The binder covers a patch of helices, loops and a short stretch of strand on a gammaproteobacterial NIF system FeS cluster assembly NifU N-terminal domain-containing protein. Charged side chains mingle with aromatic and aliphatic ones across this surface.

Target sequence: MTGDPYSPMVRQYFVRTSHAGDLPNAVSVALDQQGVHLRLAGTQENGRIQALRFRAWGCPHVIAACECFCDHYEGRPVPELSAFRAGDIMRKLSVPVEKTGRILVLEDAVRSLGRSFCDSSASPSS

Starting antibody Fv: VH: QVQLVQSGAEVKKPGASVKVSCKASGYTSNSPKIHWVRQAPGQGLEWMGYINMVIGRTKYNEKFRGKATMTSDTSASTAYMELSSLRSDDTAVYYCARKAKLSQGEDYWGQGTTVTVSS VL: DIVMTQSPSTLSASVGDRVTITCKASQDIDNYLAWYQQKPGKAPKLLISDTNKLASGVPSRFSGSGSGTEFTLTISSLQPDDFATYFCQQDDVFSWTFGQGTKLEIK

Computed backbone of the complex, before any changes:
């Protein structure tokens, strides 16, 4: 009951991970860095993100960040994934600066997912 | 430029229903969530809930569960909020609102739709 | 459920005055606090997000401060355009909660 290191918003996202899980027929990426295991999966329709799901092993900040990302990016245009910045999530969730590396794993995964959306729609010859 | 344009004023009898629309236009990088907020005459602002306009996911303030129904038409970039079993205390201005990007300190509001419930 | 309580409910002031409006949250909301201005017949207009970040186009005479459970909006030198109703808002993951409002009237 004493001294909780997590912001109210981190606690809210961490206990309600409605985007945790698998996604069939999705583009997916996986990263294992900075003590974080992260799989991020997504589907798109007409250039808009239709569903996002994640599986993550990490601290509550990482899990909350993944949930926050999914909650805010479902429905957005696919190209906006390349503009995602860890700093925005860290400010929203009041993530301590010493945990930046963990949130950068999410940023890398999001950018990789954005590239994978483009690669799966592009010619294999390139 | 982002705009939220709402349907016009409505006058209804008790027991009827009303469906308010909120058309989003402008660039599409903003949050797909459309929030609904009511303001009774001379009163403060009261959050009713939101809908993700693209995927249809909703969250309701429990006070309005069963009273309000939020839907969307993605191809028309339009969110809807229907109020059922209207009573005189449902008389209010109903706003739709949309937040900007995650970290930006901007939001956008519709002009409001006045719903008057009277005999 | 978070309750946002504003004080005062009504404030009378003159052009040029410095005014302060307070907002108290029933539980710790860190810095997730916004301030809105609303004029009669108009939609609310965002002034400040995240406790102290001015929204685009908002004059620098508006400022916000606070953290945790207690927050203030300050207008350093009132202008005629500033007579309006002001609302604080908590913006959490799942819901919005507004204060009851503070009407700022010309003395």
């Amino acid at each position: 009951m004493t001294g909780d290191p997590y912001s109210p918003m981190v606690r809210q996202y961490f206990v309600r991970t409605s985007h945790a899980g698998d996604l069939p027929n999705a583009v997916s990426v996986a990263l294992d860095q900075q003590g974080v295991h992260l799989r991020l999966a997504g589907t798109q329709e007409n250039g808009r993100i239709q569903a996002l799901r994640f599986r993550a092993w990490g601290c509550p900040h990482v899990i909350a960040a993944c949930e926050c990302f999914c909650d805010h990016y479902e429905g957005r245009p696919v190209p906006e994934l390349s503009a995602f910045r860890a700093g925005d999530i860290m400010r929203k969730l009041s993530v301590p600066v010493e945990k930046t590396g963990r949130i950068l794993v999410l940023e890398d995964a999001v950018r990789s997912l954005g590239r994978s959306f483009c690669d799966s729609s592009a010619s294999p010859s390139s | 430029q982002v705009q939220l344009v709402q349907s016009g004023a409505e006058v209804k009898k008790p027991g009827a229903s009303v469906k308010v629309s909120c058309k989003a236009s402008g660039y599409t990088s903003n949050s797909p969530k459309i929030h609904w907020v009511r303001q009774a005459p001379g009163q403060g602002l009261e959050w009713m809930g939101y809908i993700n306009m693209v995927i249809g996911r909703t969250k309701y303030n429990e006070k309005f569960r069963g009273k309000a129904t939020m839907t969307s038409d993605t191809s028309a970039s339009t969110a809807y909020m229907e109020l059922s079993s209207l009573r005189s205390d449902d008389t209010a201005v109903y706003y739709c609102a949309r937040k900007a990007k995650l970290s930006q300190g901007e939001d956008y509001w519709g002009q409001g739709t006045t719903v008057t419930v009277s005999s | 459920d978070i309750v946002m309580t504003q004080s005062p409910s009504t404030l009378s002031a003159s052009v040029g005055d410095r005014v302060t409006i307070t907002c108290k949250a029933s539980q710790d909301i860190d810095n997730y606090l916004a301030w809105y201005q609303q004029k009669p017949g108009k939609a609310p207009k965002l002034l400040i997000s995240d406790t102290n970040k001015l929204a685009s186009g908002v004059p620098s005479r508006f400022s916000g401060s606070g953290s945790g459970t207690e927050f203030t909006l300050t207008i350093s030198s009132l202008q005629p355009d500033d007579f309006a109703t002001y609302f604080c808002q908590q913006d959490d993951v799942f819901s919005w909660t507004f204060g009851q409002g503070t009407k700022l009237e010309i003395k």

All structures here are predicted, and every verdict on binding is computed from them rather than measured. Numbering is sequential along each chain. Binder residues are marked VH or VL, and unmarked residues belong to the target. Each variant is built on the best design so far and compared with it.

Variant VH Pro32Arg — predicted effect: strongly unfavorable for binding. In CDR-H1, the proline rests against Gly75, whereas the arginine variant cannot be placed reliably on the target. A long, positive side chain probably fits poorly so close to the target's backbone and Arg76.

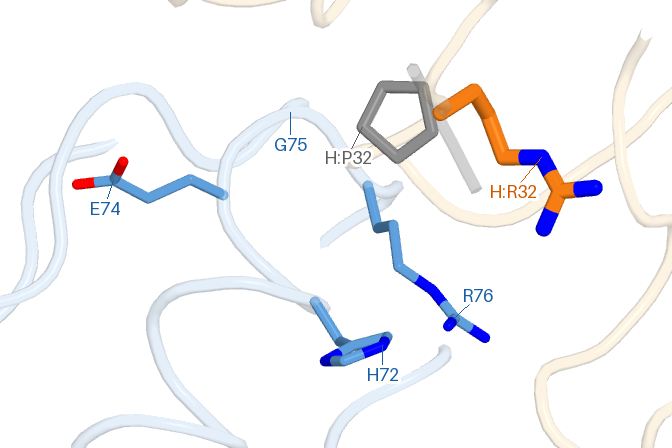
VH Pro32Arg is laid onto the earlier pose near His72, Glu74, Gly75 and Arg76, with the old side chain gray, the new one orange and target residues blue. The close-ups each come from a single predicted structure, whose polar contacts are dashed; the text follows the consensus of the predictions, so the two can differ.

Following VH Thr28Gln + VL Asp92Asn, the complex shows essentially unchanged predicted binding. In CDR-H1, VH Gln28 turns a glancing contact with Arg48 into a backbone hydrogen bond. In CDR-L3, VL Asn92 still lies against Gln12, but both this position and the VL Val93 backbone lose their hydrogen bonds to it. Gain and loss may offset each other.

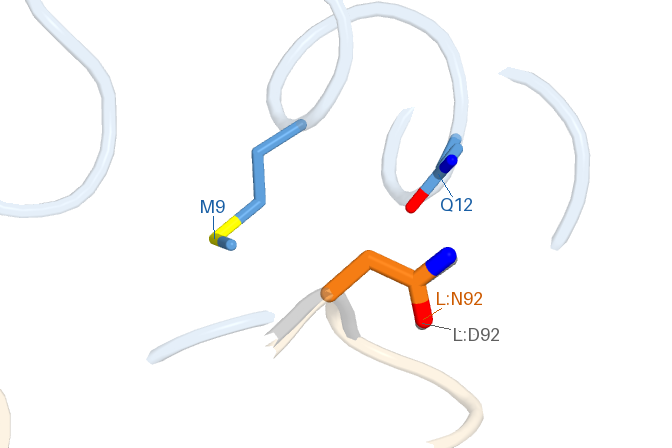
VL Asp92Asn is shown with target Met9 and Gln12.

Summary for VH Val54Gln: a large predicted setback. This CDR-H2 valine nestles against Arg48 and Gly75, and with glutamine no dependable arrangement emerges. The spot seems to suit a compact, nonpolar side chain better than a longer amide that needs hydrogen-bond partners.

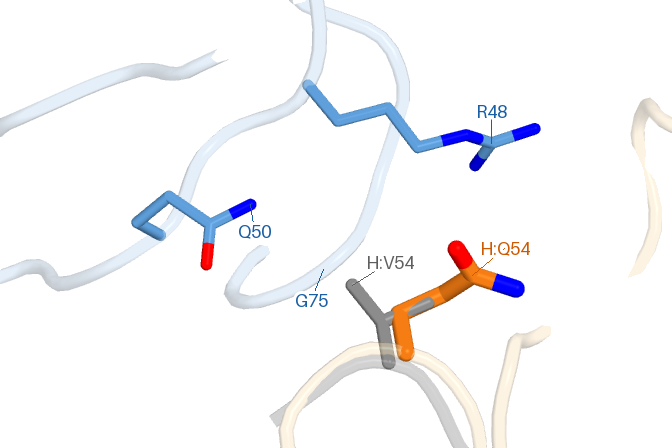
VH Val54Gln is shown with target Arg48, Gln50 and Gly75.

Variant VH Ser29Ile + VH Ser103Lys is predicted to be strongly unfavorable for binding. Originally, the VH Ser29 backbone hydrogen-bonds to Arg76, while VH Ser103 in CDR-H3 touches and hydrogen-bonds to Asp88. The variant's contacts are uncertain. Lysine could in principle pair with Asp88, but either position may lack room for a larger residue.

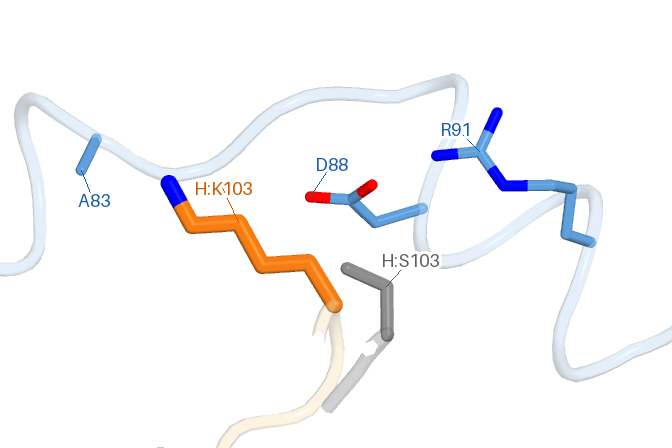
VH Ser103Lys is shown with target Ala83, Asp88 and Arg91.

Following VH Asn52Lys, the complex shows severely impaired predicted binding. The CDR-H2 asparagine hydrogen-bonds to the backbone of Glu74, and the lysine variant finds no convincing placement. Such a bond depends on precise reach, which lysine probably overshoots despite its attraction to the glutamate side chain.

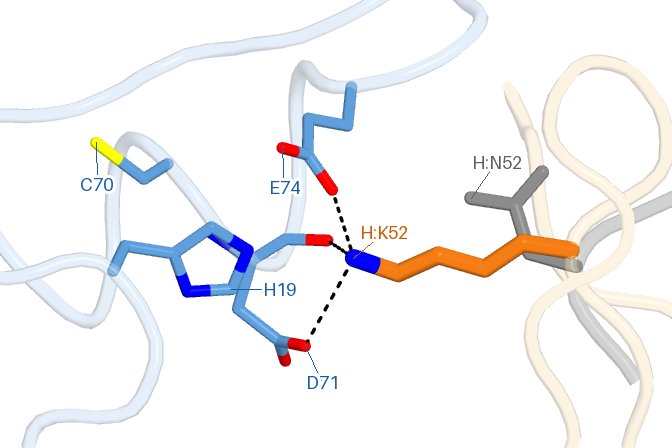
VH Asn52Lys is shown with target His19, Cys70, Asp71 and Glu74.

Summary for VL Phe94Asp: a neutral change in predicted binding. The CDR-L3 phenylalanine lies against Gln12 and Arg16, whereas aspartate only grazes Arg16. The ring's packing therefore appears dispensable.

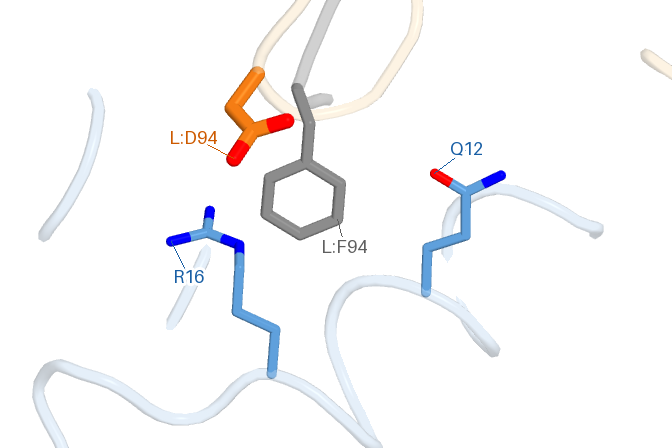
VL Phe94Asp is shown with target Gln12 and Arg16.

Variant VH Ile55Leu + VL Phe94Trp — predicted effect: strongly unfavorable for binding. VH Ile55 in CDR-H2 sits against Gln50 and Glu74, and VL Phe94 against Gln12 and Arg16; the new contacts cannot be assigned. Leucine's different branching may spoil a close fit, or tryptophan may be too bulky. Tolerating the loss of a ring does not imply room for a larger one.

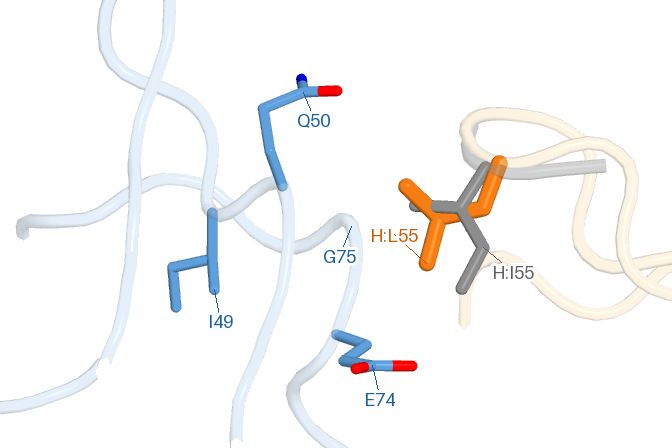
VH Ile55Leu is shown with target Ile49, Gln50, Glu74 and Gly75.

Following VL Asp30Thr + VL Val93His, modelled binding is impaired. VL Asp30 in CDR-L1 touches Pro8 and hydrogen-bonds to Ser94. VL Val93 fits against Met9, Gln12 and Tyr13, with its backbone bonded to Gln12. The variant has no trustworthy geometry, so crowding of that helix by histidine and loss of the aspartate's bond both remain possible causes.

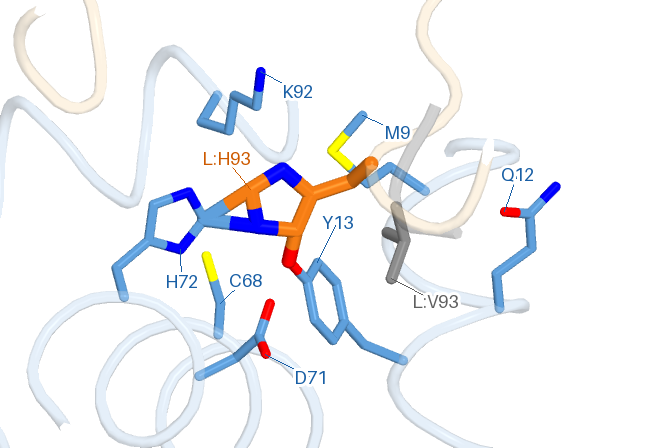
VL Val93His is shown with target residues including Met9, Gln12 and Tyr13.

Summary for VH Ser103Pro + VL Phe94Met: a predicted setback. Proline restricts the backbone and cannot reproduce serine's hydrogen bond to Asp88, while methionine replaces the ring beside Gln12 and Arg16. The resulting placement is uncertain. Since that ring appears dispensable, proline is the likelier cause, though it is not tested alone. The starting sequence remains the best design so far.

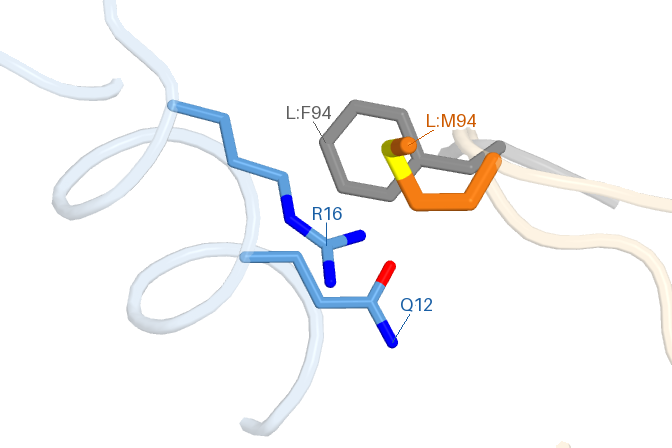
VL Phe94Met is shown with target Gln12 and Arg16.

Variant VL Asp91Glu is predicted to be favorable for binding and is carried forward. The CDR-L3 aspartate only brushes Met9 and Lys92, but glutamate forms a salt bridge with Lys92. An extra methylene apparently brings the same charge within reach, outweighing the loss of the hydrogen bond between VL Asp92 and Gln12.

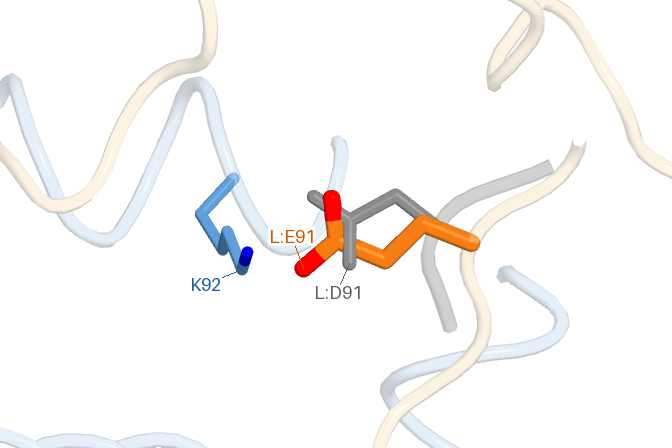
VL Asp91Glu is shown with target Lys92.

Following VH Asn30Val + VL Asp92Ile, predicted binding is about the same. VH Val30 in CDR-H1 skims Arg76, where asparagine has no lasting contact, and VL Ile92 keeps the packing against Gln12. Elsewhere, VH Ser29 gains a hydrogen bond to Glu80 and VL Phe94 meets Tyr13, while VL Val93 loses its backbone bond to Gln12. VL position 92 seems not to need a charge. Neither replacement is kept.

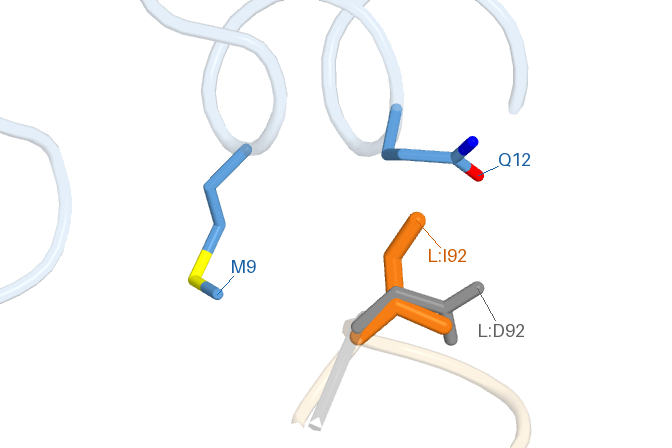
VL Asp92Ile is shown with target Met9 and Gln12.

Summary for VH Lys101Phe + VH Glu106Leu: a predicted improvement, and both are carried forward. Neither original CDR-H3 residue holds a steady contact. VH Phe101 now settles against His72, Tyr73 and Arg76, while VH Leu106 stays unengaged. An aromatic ring plausibly suits those flat side chains better than a lysine sharing arginine's charge, although the pairing prevents assigning credit.

Around them, the VH Ser29 backbone gains a hydrogen bond to Arg48, and VH Lys33 gains one to the Asp71 backbone. Against this, VH Lys99 approaches the similarly charged Lys92, and hydrogen bonds from VH Arg57 to His19 and VL Tyr32 to Ser94 disappear.

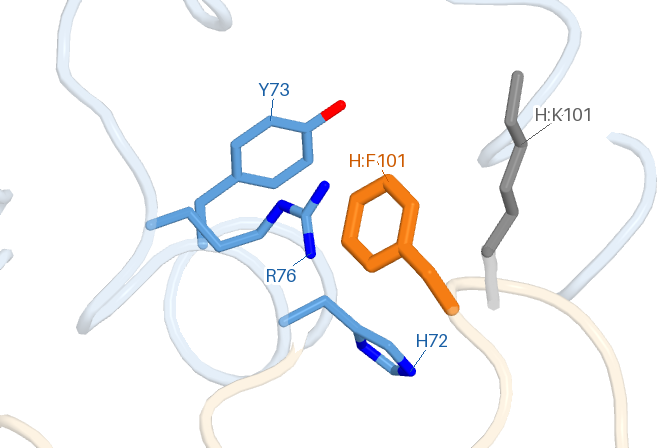
VH Lys101Phe is shown with target His72, Tyr73 and Arg76.

Variant VL Tyr32Glu — predicted effect: neutral for binding. The CDR-L1 tyrosine lies against Met9 and Lys92 and hydrogen-bonds to the latter's backbone. Glutamate keeps the Met9 contact and forms a salt bridge with Lys92 instead. That may compensate for the ring and for lost contacts between VH Ser29 and Arg48 and between VL Asp92 and Gln12. Tyrosine stays.

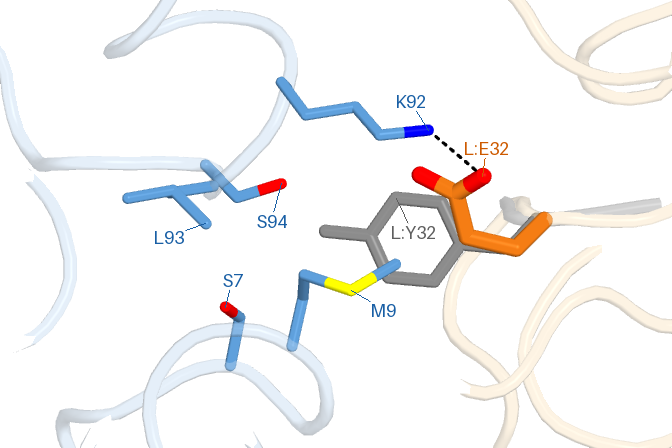
VL Tyr32Glu is shown with target Ser7, Met9, Lys92, Leu93 and Ser94.

Following VH Pro32Asn, the complex shows little change in computed binding. Proline here touches Gly75 and Arg76. Asparagine stays against Gly75 and hydrogen-bonds to its backbone, while VH Ser29 loses its backbone bond to Arg48. A short, neutral residue seems to fit where arginine did not, but proline is retained.

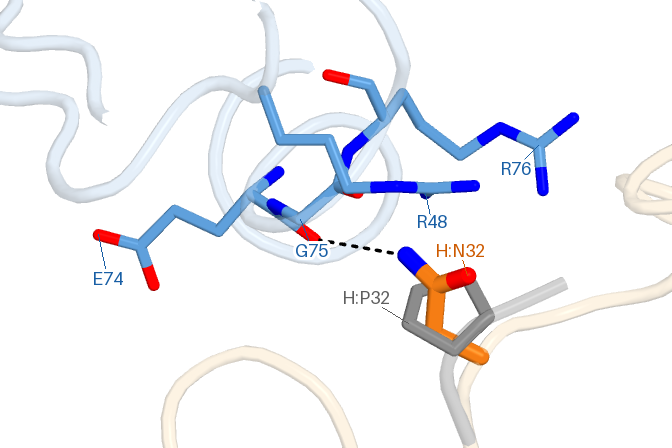
VH Pro32Asn is shown with target Arg48, Glu74, Gly75 and Arg76.

Summary for VH Asn30Thr + VL Phe94Asp: a neutral change in the prediction. The backbone hydrogen bond that VH Asn30 now makes to Arg76 survives with threonine. VL Asp94 gives up Gln12 but touches Arg16 and forms a salt bridge with it, and VL Val93 also reaches Arg16. Charge pairing apparently substitutes for packing without net benefit, and neither replacement is kept.

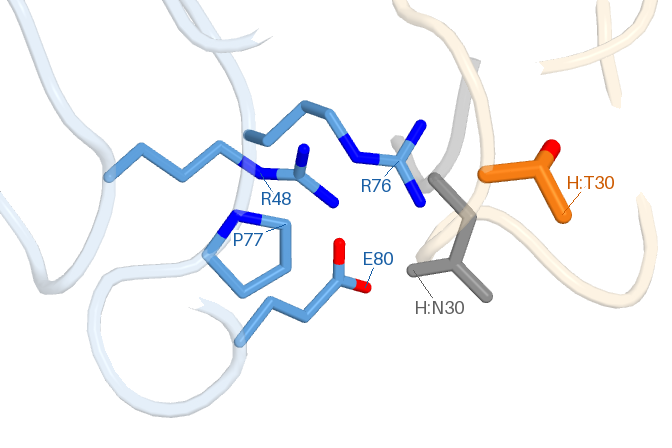
VH Asn30Thr is shown with target Arg48, Arg76, Pro77 and Glu80.

Variant VH Ala100Ile + VH Gln104Asn is predicted to be favorable for binding and becomes the best design so far. Neither CDR-H3 position steadily touches the target before or after, and the only addition is VL Asp28 resting against Pro8. The contacts do not readily explain the gain; an effect on loop shape is possible.

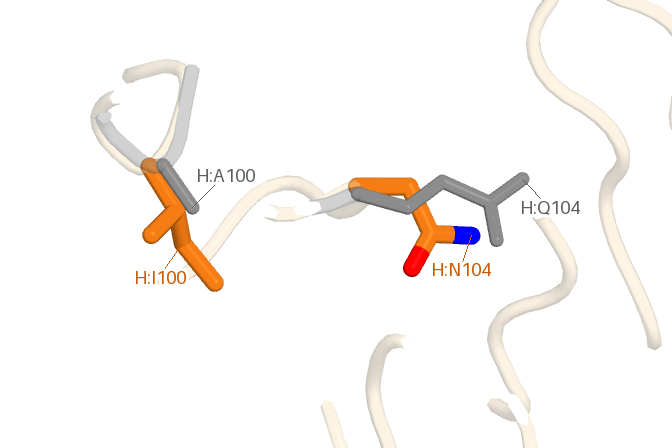
VH Ala100Ile + VH Gln104Asn is shown, with no target residue close enough to draw.

Following VH Pro32Gln + VH Phe101Tyr, the complex shows impaired predicted binding, and the pair is dropped. VH Gln32 keeps the Gly75 contact and adds Arg76, while VH Tyr101 meets His72, Tyr73 and Arg76 as phenylalanine does. VH Leu102 even gains packing against Asp88 and Lys92, so contacts do not account for the decline. Glutamine's length or the cost of burying tyrosine's hydroxyl could be responsible.

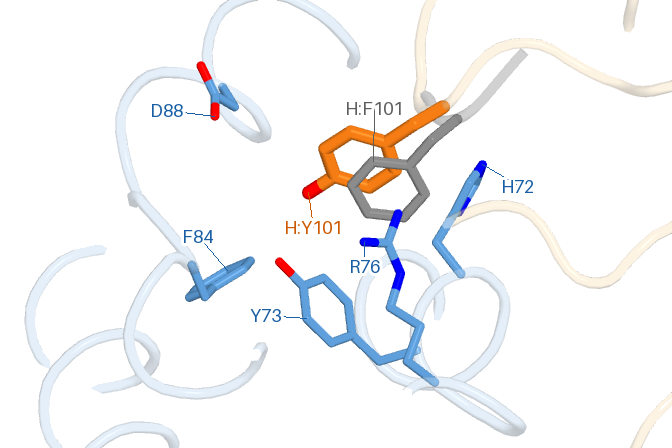
VH Phe101Tyr is shown with target His72, Tyr73, Arg76, Phe84 and Asp88.

The best design overall carries VH Ala100Ile + VH Lys101Phe + VH Gln104Asn + VH Glu106Leu + VL Asp91Glu. It ranks far above the start in predicted binding, and its interface is modelled with confidence.

Final sequence: VH: QVQLVQSGAEVKKPGASVKVSCKASGYTSNSPKIHWVRQAPGQGLEWMGYINMVIGRTKYNEKFRGKATMTSDTSASTAYMELSSLRSDDTAVYYCARKIFLSNGLDYWGQGTTVTVSS VL: DIVMTQSPSTLSASVGDRVTITCKASQDIDNYLAWYQQKPGKAPKLLISDTNKLASGVPSRFSGSGSGTEFTLTISSLQPDDFATYFCQQEDVFSWTFGQGTKLEIK

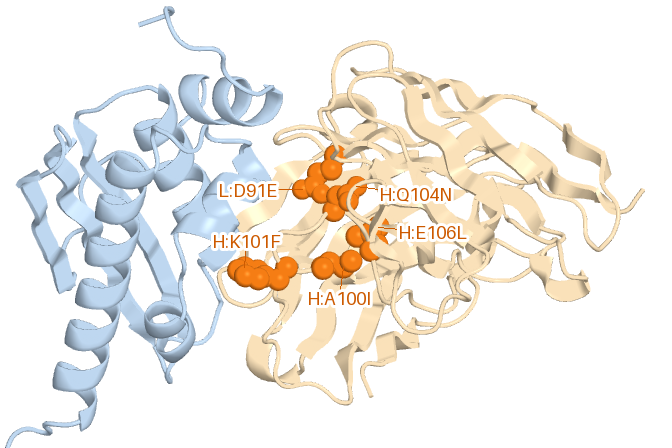
The final complex shows the target in pale blue and the binder in pale orange, with side chains that differ from the start as orange spheres.

Against this target, the predictions favor a close fit around Glu74 and Gly75: a compact residue at VH 32, asparagine at VH 52 for the backbone hydrogen bond, and branched nonpolar side chains in VH Val54 and probably VH Ile55. VH Lys33 and VH Arg57 supply salt bridges to Asp71 and Glu74, though neither is varied.

They also favor an acid long enough to reach Lys92 from VL 91. Phenylalanine at VH 101, against His72, Tyr73 and Arg76, is favored in company with CDR-H3 replacements that make no steady contact. VL Val93 is worth preserving against Gln12 and Tyr13. VL 32 accepts tyrosine or glutamate beside Lys92, VL 92 tolerates varied chemistry, and VL 94 accepts phenylalanine or aspartate.

The predictions argue against long polar or charged side chains at VH 32, 52 and 54. On the weaker evidence of paired replacements, they also discourage lysine or proline in place of VH Ser103. Added contacts alone are a poor reason to keep a replacement, since several variants gain them without improving predicted binding.